Redesigning a Minibinder for a Bacterial YlxR Family Protein

The target is a YlxR family protein from bacteria, possibly one domain of a longer chain. The binder is a minibinder of 86 residues, built largely from helices.

Target sequence: MKGHIPERTCVGCRRKAPKGQFVRVARAPGGGVSIDPTGRSPGRGAYVCPREGCVRQARKRRALSRALRVEVDEGFYDELLRYVLRLRGPQD
Starting binder sequence: NIEEKKDSIYINLLKTAIRKQKKSDSSEGIALIVKLSEKVSTDKGKDRVAKLLDDNMDDDNLEYIKNKYKKSSAIREIFKRIKALQ

Computed backbone of the complex, before any changes:
């Protein structure tokens, strides 16, 4: 049996998939919340599909604050939405 | 003392294993983190392990560890301490 890779869960839609299918948001051990494009930043992470709907659902449910155990303000969700929209290719 | 010195060695190795796990993202990396966590024996050392895991591991990884290694008394004890941090 080959090695098992732990999956991640989108905080918006709850879909499970390999880590690389998501955008990681990291809370550094010293504080600070940021978008983590490499997936290697230290600290606790939360994952969201690179889709507008998942970011909006995460915002509605305050999912990043719960997952990162720190208050995540509306401005960060705006930044995350812009980031995801820049990543999006054609919808087909 | 000797137990605290051994715990410090394992905790330093644990820090390295956690950092490498972020790059490898593999079940083998998780298994090493668990093995090193289980080696730490003093109460102070176990508090340090719990904080390291809570500060640095994604919830999906913590849930994976909790379920897969639930028969390990050492792991159960560490997760009790993680719960106390939350």

The structures and effects described here are all computed by a prediction model, and no experiment has confirmed any of them.

The site on the target is rich in positive charge. Arg8, Arg24, Arg27 and Arg44 lie on its strands, Lys19 on a helix, and Lys2, Arg40 and Arg69 in loops. Among them sit less polar residues: Ile5, Pro6, Pro29, Pro42 and the aromatic Tyr47. The starting binder meets this surface mainly with acids. Its Asp25 pairs with the target's Arg8, its Asp54 and Asp59 with Arg44 and Arg69, and its Asp58 with Arg8 and Arg24. Binder Asp60 lies against Arg8 and hydrogen-bonds to Thr9, while binder Lys22 rests on Pro42. The starting design is the first reference, and each mutant is compared with the reference current at that point.

The first mutant combines four replacements in the binder: Lys23 to Ala, Asp25 to Thr, Ser27 to Ile and Asp54 to Ser. Together they are predicted to weaken binding greatly. In the reference, Asp25 packs against the target's Ile5 and forms a salt bridge with Arg8, and Asp54 forms salt bridges with Arg44 and Arg69. Lys23 and Ser27 make only slight contact, with Arg40 and with Gly3 and His4. The mutant has no dependable predicted placement, so its new contacts cannot be read. Losing two acids that face arginines may contribute, but the four changes are not separated.

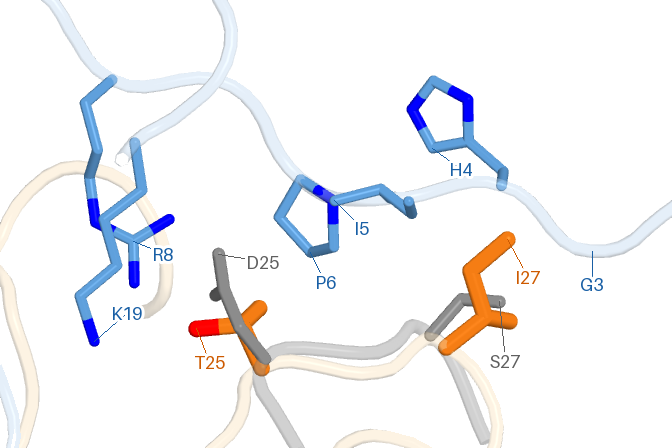
Asp25 to Thr and Ser27 to Ile, laid onto the earlier pose, with the old side chains in gray, the new ones in orange and target residues including Ile5, Arg8 and Lys19 in blue. These views use one predicted model apiece and draw its polar contacts as dashes; only those that persist from model to model count as bonds in the text.

The next mutant carries Ser26 to Pro. Affinity of the binder for the target following this replacement, with the starting design as reference, is predicted to decrease greatly. Ser26 lies in the loop before helix 2 and only brushes the target's His4. No reliable pose is available for the proline version. So slight a contact does not explain so large a loss.

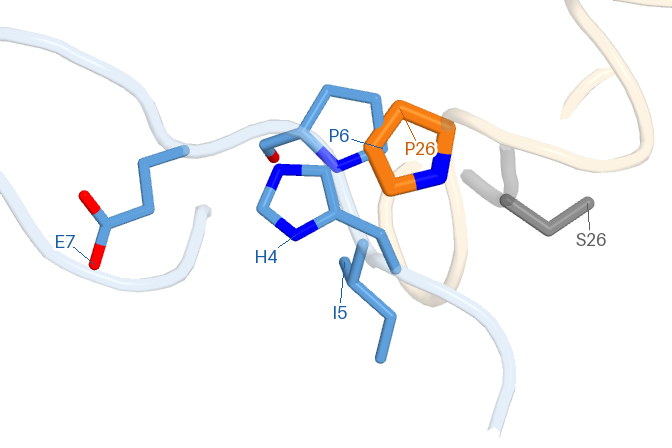
Ser26 to Pro, laid onto the earlier design's pose, near His4, Ile5, Pro6 and Glu7 of the target.

Entry for Asp59 to Glu: relative to the starting design, predicted binding persists essentially unchanged. Asp59, on helix 4, forms salt bridges with the target's Arg44 and Arg69, and Glu59 forms the same two. The likely reason is that the replacement preserves the negative charge. The reference stays as it was.

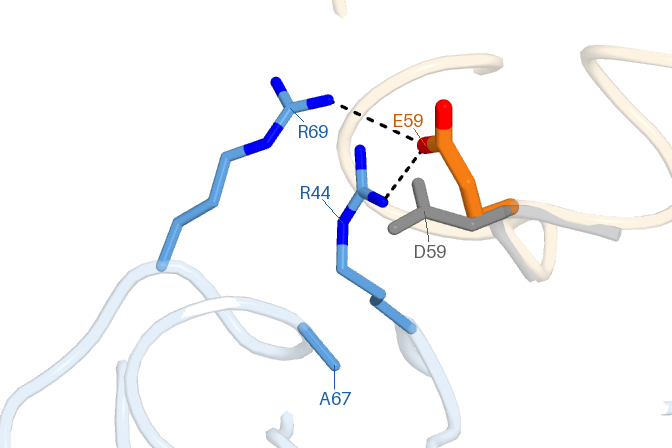
Asp59 to Glu, beside Arg44, Ala67 and Arg69 of the target.

Another mutant combines Ser26 to Asp, Asp54 to Phe, Asp59 to Arg and Asp60 to Glu. The model says that this set greatly weakens the interface with the target. In the reference, Asp54 and Asp59 both pair with Arg44 and Arg69, while Asp60 packs on Arg8 and hydrogen-bonds to Thr9. Ser26 barely meets His4. The mutant's own contacts cannot be trusted. Phenylalanine removes one negative charge, and arginine brings a positive one towards the target's arginines, which plausibly hurts. Even so, the loss belongs to the set and not to any one member.

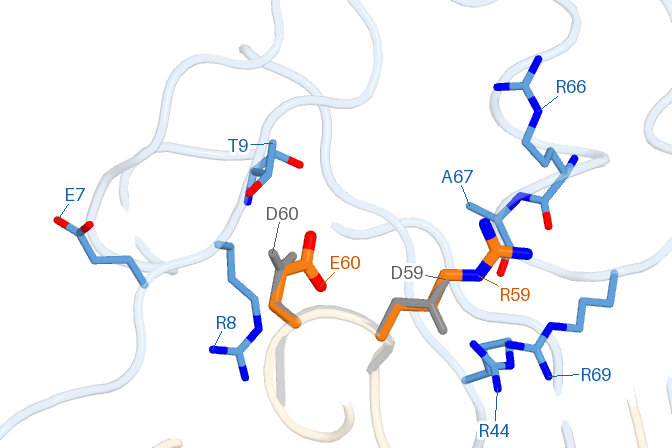
Asp60 to Glu and Asp59 to Arg, laid onto the earlier design's pose, near Arg8, Thr9, Arg44 and Arg69 of the target.

Ser26 to Lys, tested alone, is predicted to weaken binding to the target greatly. The starting serine has only its light touch on His4, and the lysine mutant is not placed with confidence. A positive charge might seem unwelcome on so basic a surface, but uncharged proline fares badly here too, so charge cannot be the whole account. The contacts leave the sensitivity of this loop position unexplained.

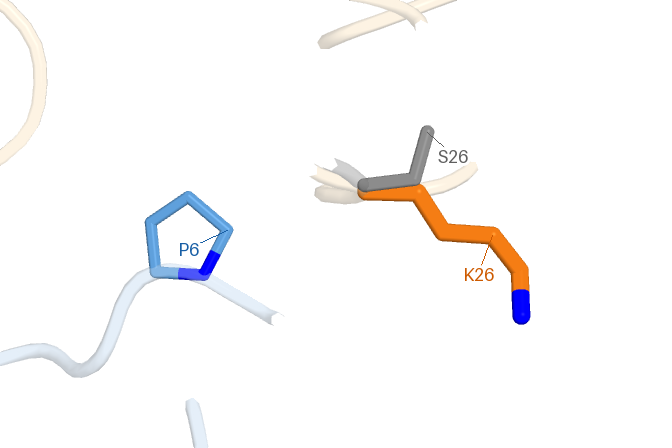
Ser26 to Lys, laid onto the earlier design's pose, near Pro6 of the target.

Asp25 to Met is predicted to weaken binding greatly. Asp25, in the same loop, packs on the target's Ile5 and forms a salt bridge with Arg8. No trustworthy pose shows what methionine does instead. Methionine is hydrophobic and could suit Ile5, but it has no charge to offer Arg8, and that is the probable cost.

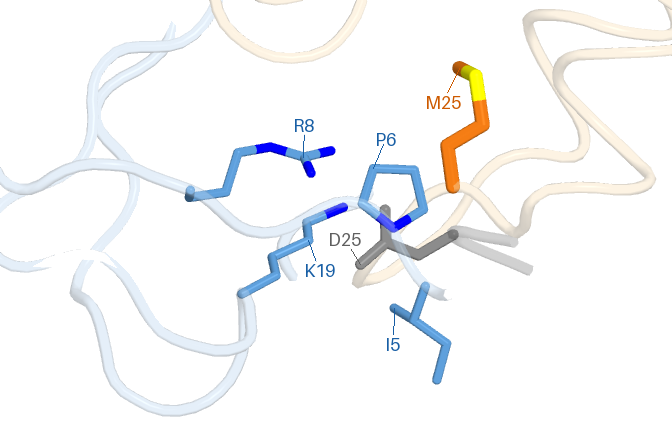
Asp25 to Met, laid onto the earlier design's pose, near Ile5, Pro6, Arg8 and Lys19 of the target.

Affinity of the binder for the target following Asn56 to Asp, with the starting design still the reference, is predicted to be maintained. Asn56 sits on helix 3 and lightly touches the target's Pro29, Gly43 and Arg44. Asp56 touches the same three, equally lightly. The added negative charge forms no salt bridge in the model, which may be why it brings no advantage.

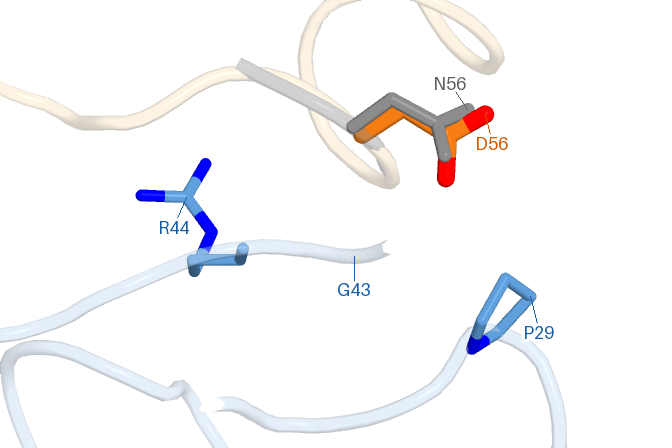
Asn56 to Asp, beside Pro29, Gly43 and Arg44 of the target.

Entry for Asp58 to Ser: relative to the reference, predicted binding deteriorates greatly. Asp58 occupies a loop between helices 3 and 4 and is heavily engaged. It forms salt bridges with the target's Arg8 and Arg24, hydrogen-bonds to Tyr47 and to the backbone of Gly45, and packs on Tyr47. The serine mutant yields no dependable pose. Serine is polar but uncharged, so it cannot supply the two salt bridges, a likely source of the loss.

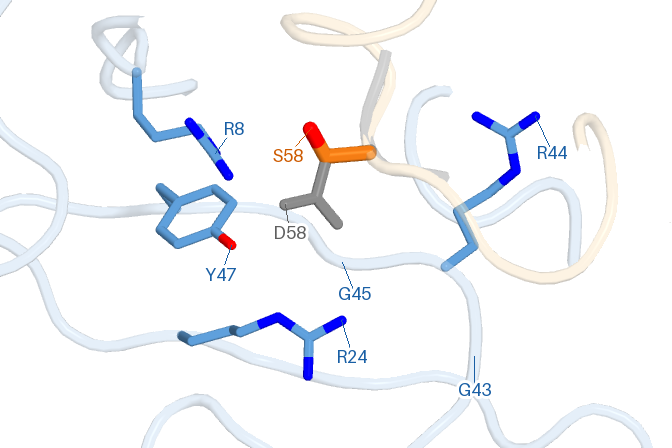
Asp58 to Ser, laid onto the earlier design's pose, near Arg8, Arg24, Gly45 and Tyr47 of the target.

The model says that Lys22 to Ile strengthens the interface with the target. Lys22, on helix 1, packs on the target's Pro42 and hydrogen-bonds to the backbone of Gly43, but its positive charge lies close to that of Arg24. Ile22 keeps the packing on Pro42, adds packing on Arg40, and makes a backbone hydrogen bond to Lys19. Relief from like charge, together with a nonpolar side chain against proline, plausibly outweighs the lost hydrogen bond. This mutant becomes the new reference, and Ile22 is carried forward.

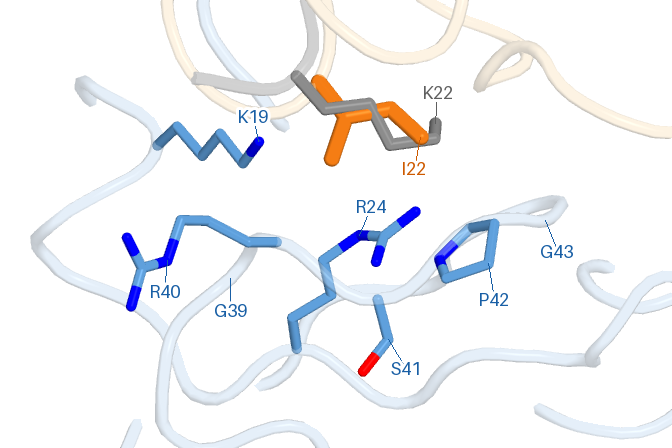
Lys22 to Ile, beside Lys19, Arg24, Arg40, Pro42 and Gly43 of the target.

Asp60 to Glu, made on the Ile22 reference, is predicted to strengthen binding to the target. Asp60, on helix 4, packs on Arg8 and hydrogen-bonds to Thr9 through both that residue's backbone and its side chain. Glu60 keeps the packing and the bond to the Thr9 backbone, gives up the bond to the side chain, and also packs on Pro6. Elsewhere, binder Ser27 now packs on the target's Gly3. The longer acid probably reaches more of the surface while keeping its charge. The reference now carries Ile22 and Glu60.

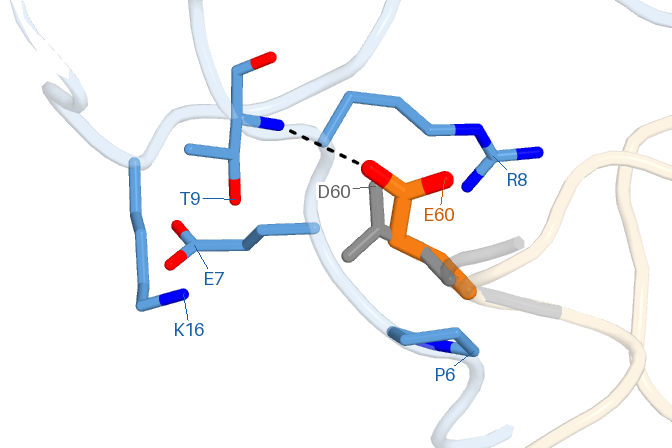
Asp60 to Glu, beside Pro6, Glu7, Arg8, Thr9 and Lys16 of the target.

Asp59 to Glu, tried again on this new reference, is predicted to have no appreciable effect on binding. Asp59 bridges to both Arg44 and Arg69 of the target, whereas Glu59 keeps only the bridge to Arg44. The retained charge may be enough to hold binding level, as the earlier test of this replacement also suggests. It is not carried forward.

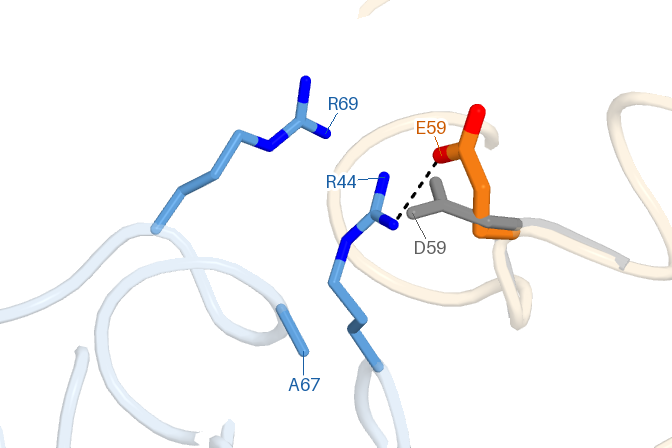
Asp59 to Glu in the updated reference, beside Arg44, Ala67 and Arg69 of the target.

Affinity of the binder for the target following Asn61 to Asp, with the Ile22 and Glu60 design as reference, is predicted to be maintained. Asn61, on helix 4, has slight contact with the target's Pro6 and Arg8, and Asp61 forms a salt bridge with Arg8. The new bridge brings no predicted gain, perhaps because Arg8 already has acidic partners in the binder's Asp25 and Asp58.

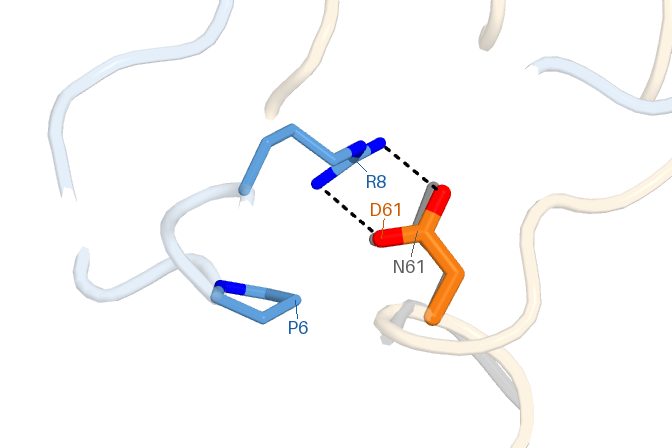
Asn61 to Asp, beside Pro6 and Arg8 of the target.

Entry for Asp25 to Tyr: relative to the same reference, predicted binding deteriorates greatly. Here Asp25 packs on the target's Ile5 and Lys19 and forms its salt bridge with Arg8. Tyrosine cannot be placed reliably. It is much larger than aspartate and normally uncharged, so the lost charge is again a reasonable explanation, as it is for methionine.

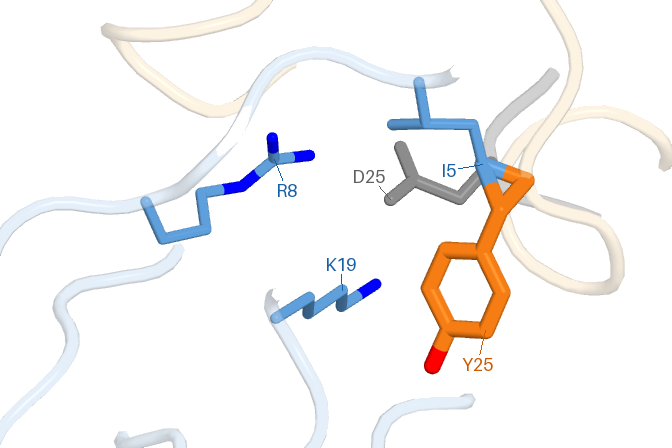
Asp25 to Tyr, laid near Ile5, Arg8 and Lys19 of the target.

The model says that Ile30 to Phe leaves the strength of the interface essentially intact. Ile30, on helix 2, lightly touches the target's Ile5, while Phe30 packs on both Ile5 and Pro6. Elsewhere in the binder, Asp25 gains a salt bridge with Lys19, Glu60 one with Arg8, and Asn61 a hydrogen bond to Arg8. The contacts do not explain why these additions bring no predicted benefit. The reference keeps Ile30.

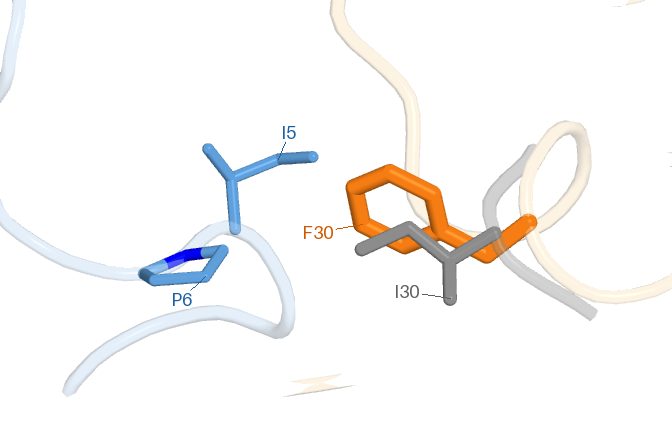
Ile30 to Phe, beside Ile5 and Pro6 of the target.

Ile30 to Trp is predicted to weaken binding to the target greatly. Unlike Phe30, Trp30 settles into no lasting contact with the target. Binder residues Glu60 and Tyr64 lose their packing on Pro6, and Ser27 loses its packing on Gly3, although Asp25 gains packing on Pro6. Since phenylalanine is tolerated here, aromaticity is not the obvious fault, and the greater bulk of tryptophan is a likelier one.

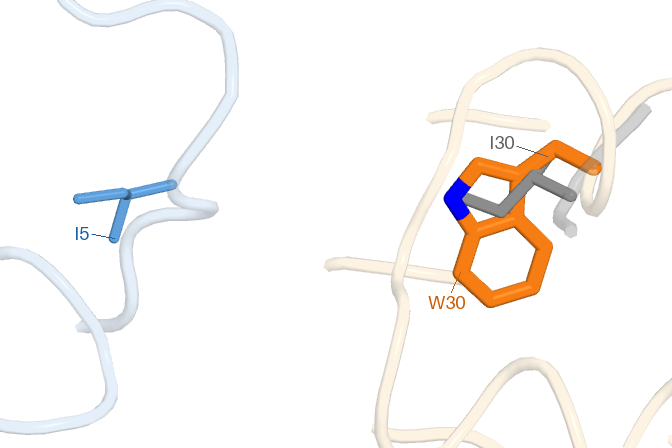
Ile30 to Trp, beside Ile5 of the target.

A further mutant combines Lys23 to Arg, Ser26 to Asn, Asp58 to Gly and Leu62 to Ile. Together they are predicted to weaken binding greatly. In the reference, Lys23 packs on the target's Arg40, Ser26 grazes Ile5, and Leu62 grazes Arg44. Asp58 contacts Arg8, Gly45 and Tyr47, with a salt bridge to Arg8. The mutant's pose is too uncertain to interpret. Glycine has no side chain to replace the acid, which may matter most, but the combination does not prove it.

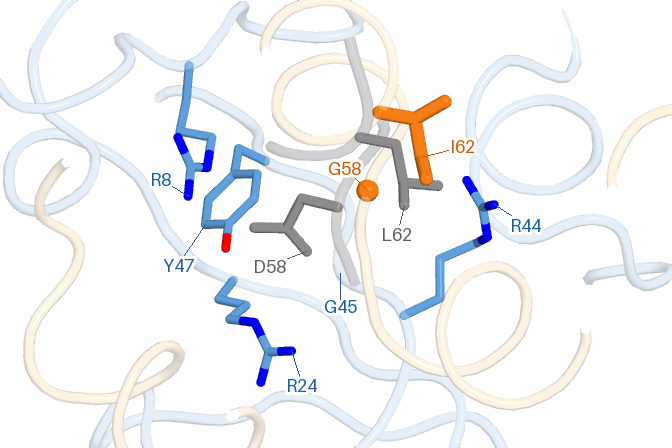
Asp58 to Gly and Leu62 to Ile, near Arg8, Arg24, Arg44, Gly45 and Tyr47 of the target.

The next mutant combines Ser27 to Thr, Asp54 to Glu, Met57 to Ser and Asp59 to Glu. Affinity of the binder for the target following these replacements, with the Ile22 and Glu60 design as reference, is predicted to increase. Ser27 packs on the target's Gly3, and Thr27 packs on Gly3, His4 and Ile5. Glu54 and Glu59 each keep a salt bridge with Arg44 but lose the one with Arg69. Residue 57 makes only slight contact before and after. Asn61 gains a hydrogen bond to Arg8, while Glu60 loses its packing on Pro6. The broader contact of the slightly larger threonine may help, but the gain belongs to the set. Asp59 to Glu alone is neutral in both earlier tests. All four replacements join the reference.

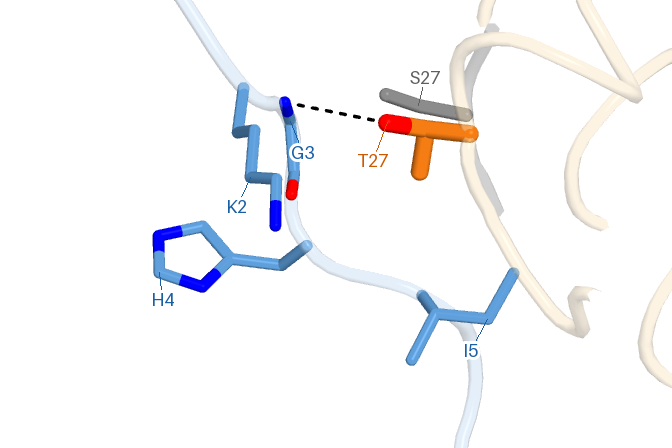
Ser27 to Thr, beside Lys2, Gly3, His4 and Ile5 of the target.

Entry for Glu28 to Lys: relative to this newest reference, predicted binding deteriorates greatly. Glu28, on helix 2, just touches the target's Lys2, and Lys28 keeps no stable contact. Binder Ile22 loses its hydrogen bond to Lys19, Thr27 its packing on Ile5, and Tyr64 its packing on Pro6. New salt bridges from Asp25 to Lys19 and from Glu54 to Arg27 do not compensate. Exchanging a negative charge for a positive one beside Lys2 is a plausible cause.

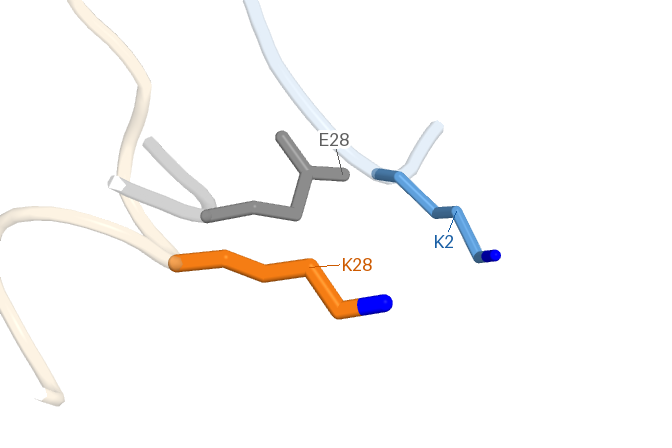
Glu28 to Lys, beside Lys2 of the target.

The best design overall is therefore the reference that carries Ile22, Thr27, Glu54, Ser57, Glu59 and Glu60. It is predicted to bind far better than the starting design, with a confidently modelled interface.

Final binder sequence: NIEEKKDSIYINLLKTAIRKQIKSDSTEGIALIVKLSEKVSTDKGKDRVAKLLEDNSDEENLEYIKNKYKKSSAIREIFKRIKALQ

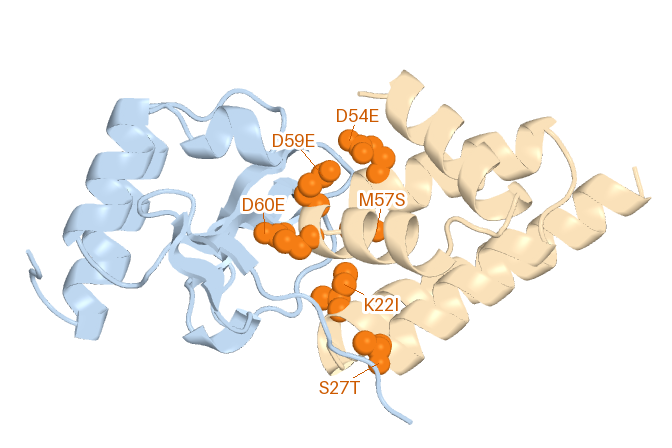
The whole final complex, with the target in pale blue, the binder in pale orange, and the side chains that differ from the start as orange spheres.

What the predictions favor at this target is, above all, well-placed negative charge. Binder positions 25 and 58 carry much of the interface and appear to need aspartate. Every replacement tried at either position accompanies a large predicted loss, and Asp25 to Met, Asp25 to Tyr and Asp58 to Ser do so alone. Positions 54 and 59 face Arg44 and suit an acid. Glutamate serves as well as aspartate at 59, while at 54 it is seen only within a favorable set. Position 60 favors glutamate, which lies against Arg8 and bonds to the backbone of Thr9.

Nonpolar contact matters at fewer places. Position 22 favors isoleucine over lysine, against Pro42 and Arg40. Position 30, near Ile5, accepts isoleucine or phenylalanine but not tryptophan. Threonine at 27 looks suitable beside Gly3, His4 and Ile5, though it is never tested alone.

The predictions advise against putting lysine at position 28, near Lys2, and against disturbing Ser26, where proline and lysine each cost a great deal for reasons the contacts do not reveal. Extra acids are not automatically useful either: aspartate at 56 or 61 changes little. On this basic surface, the position of a charge seems to count for more than the number of charges.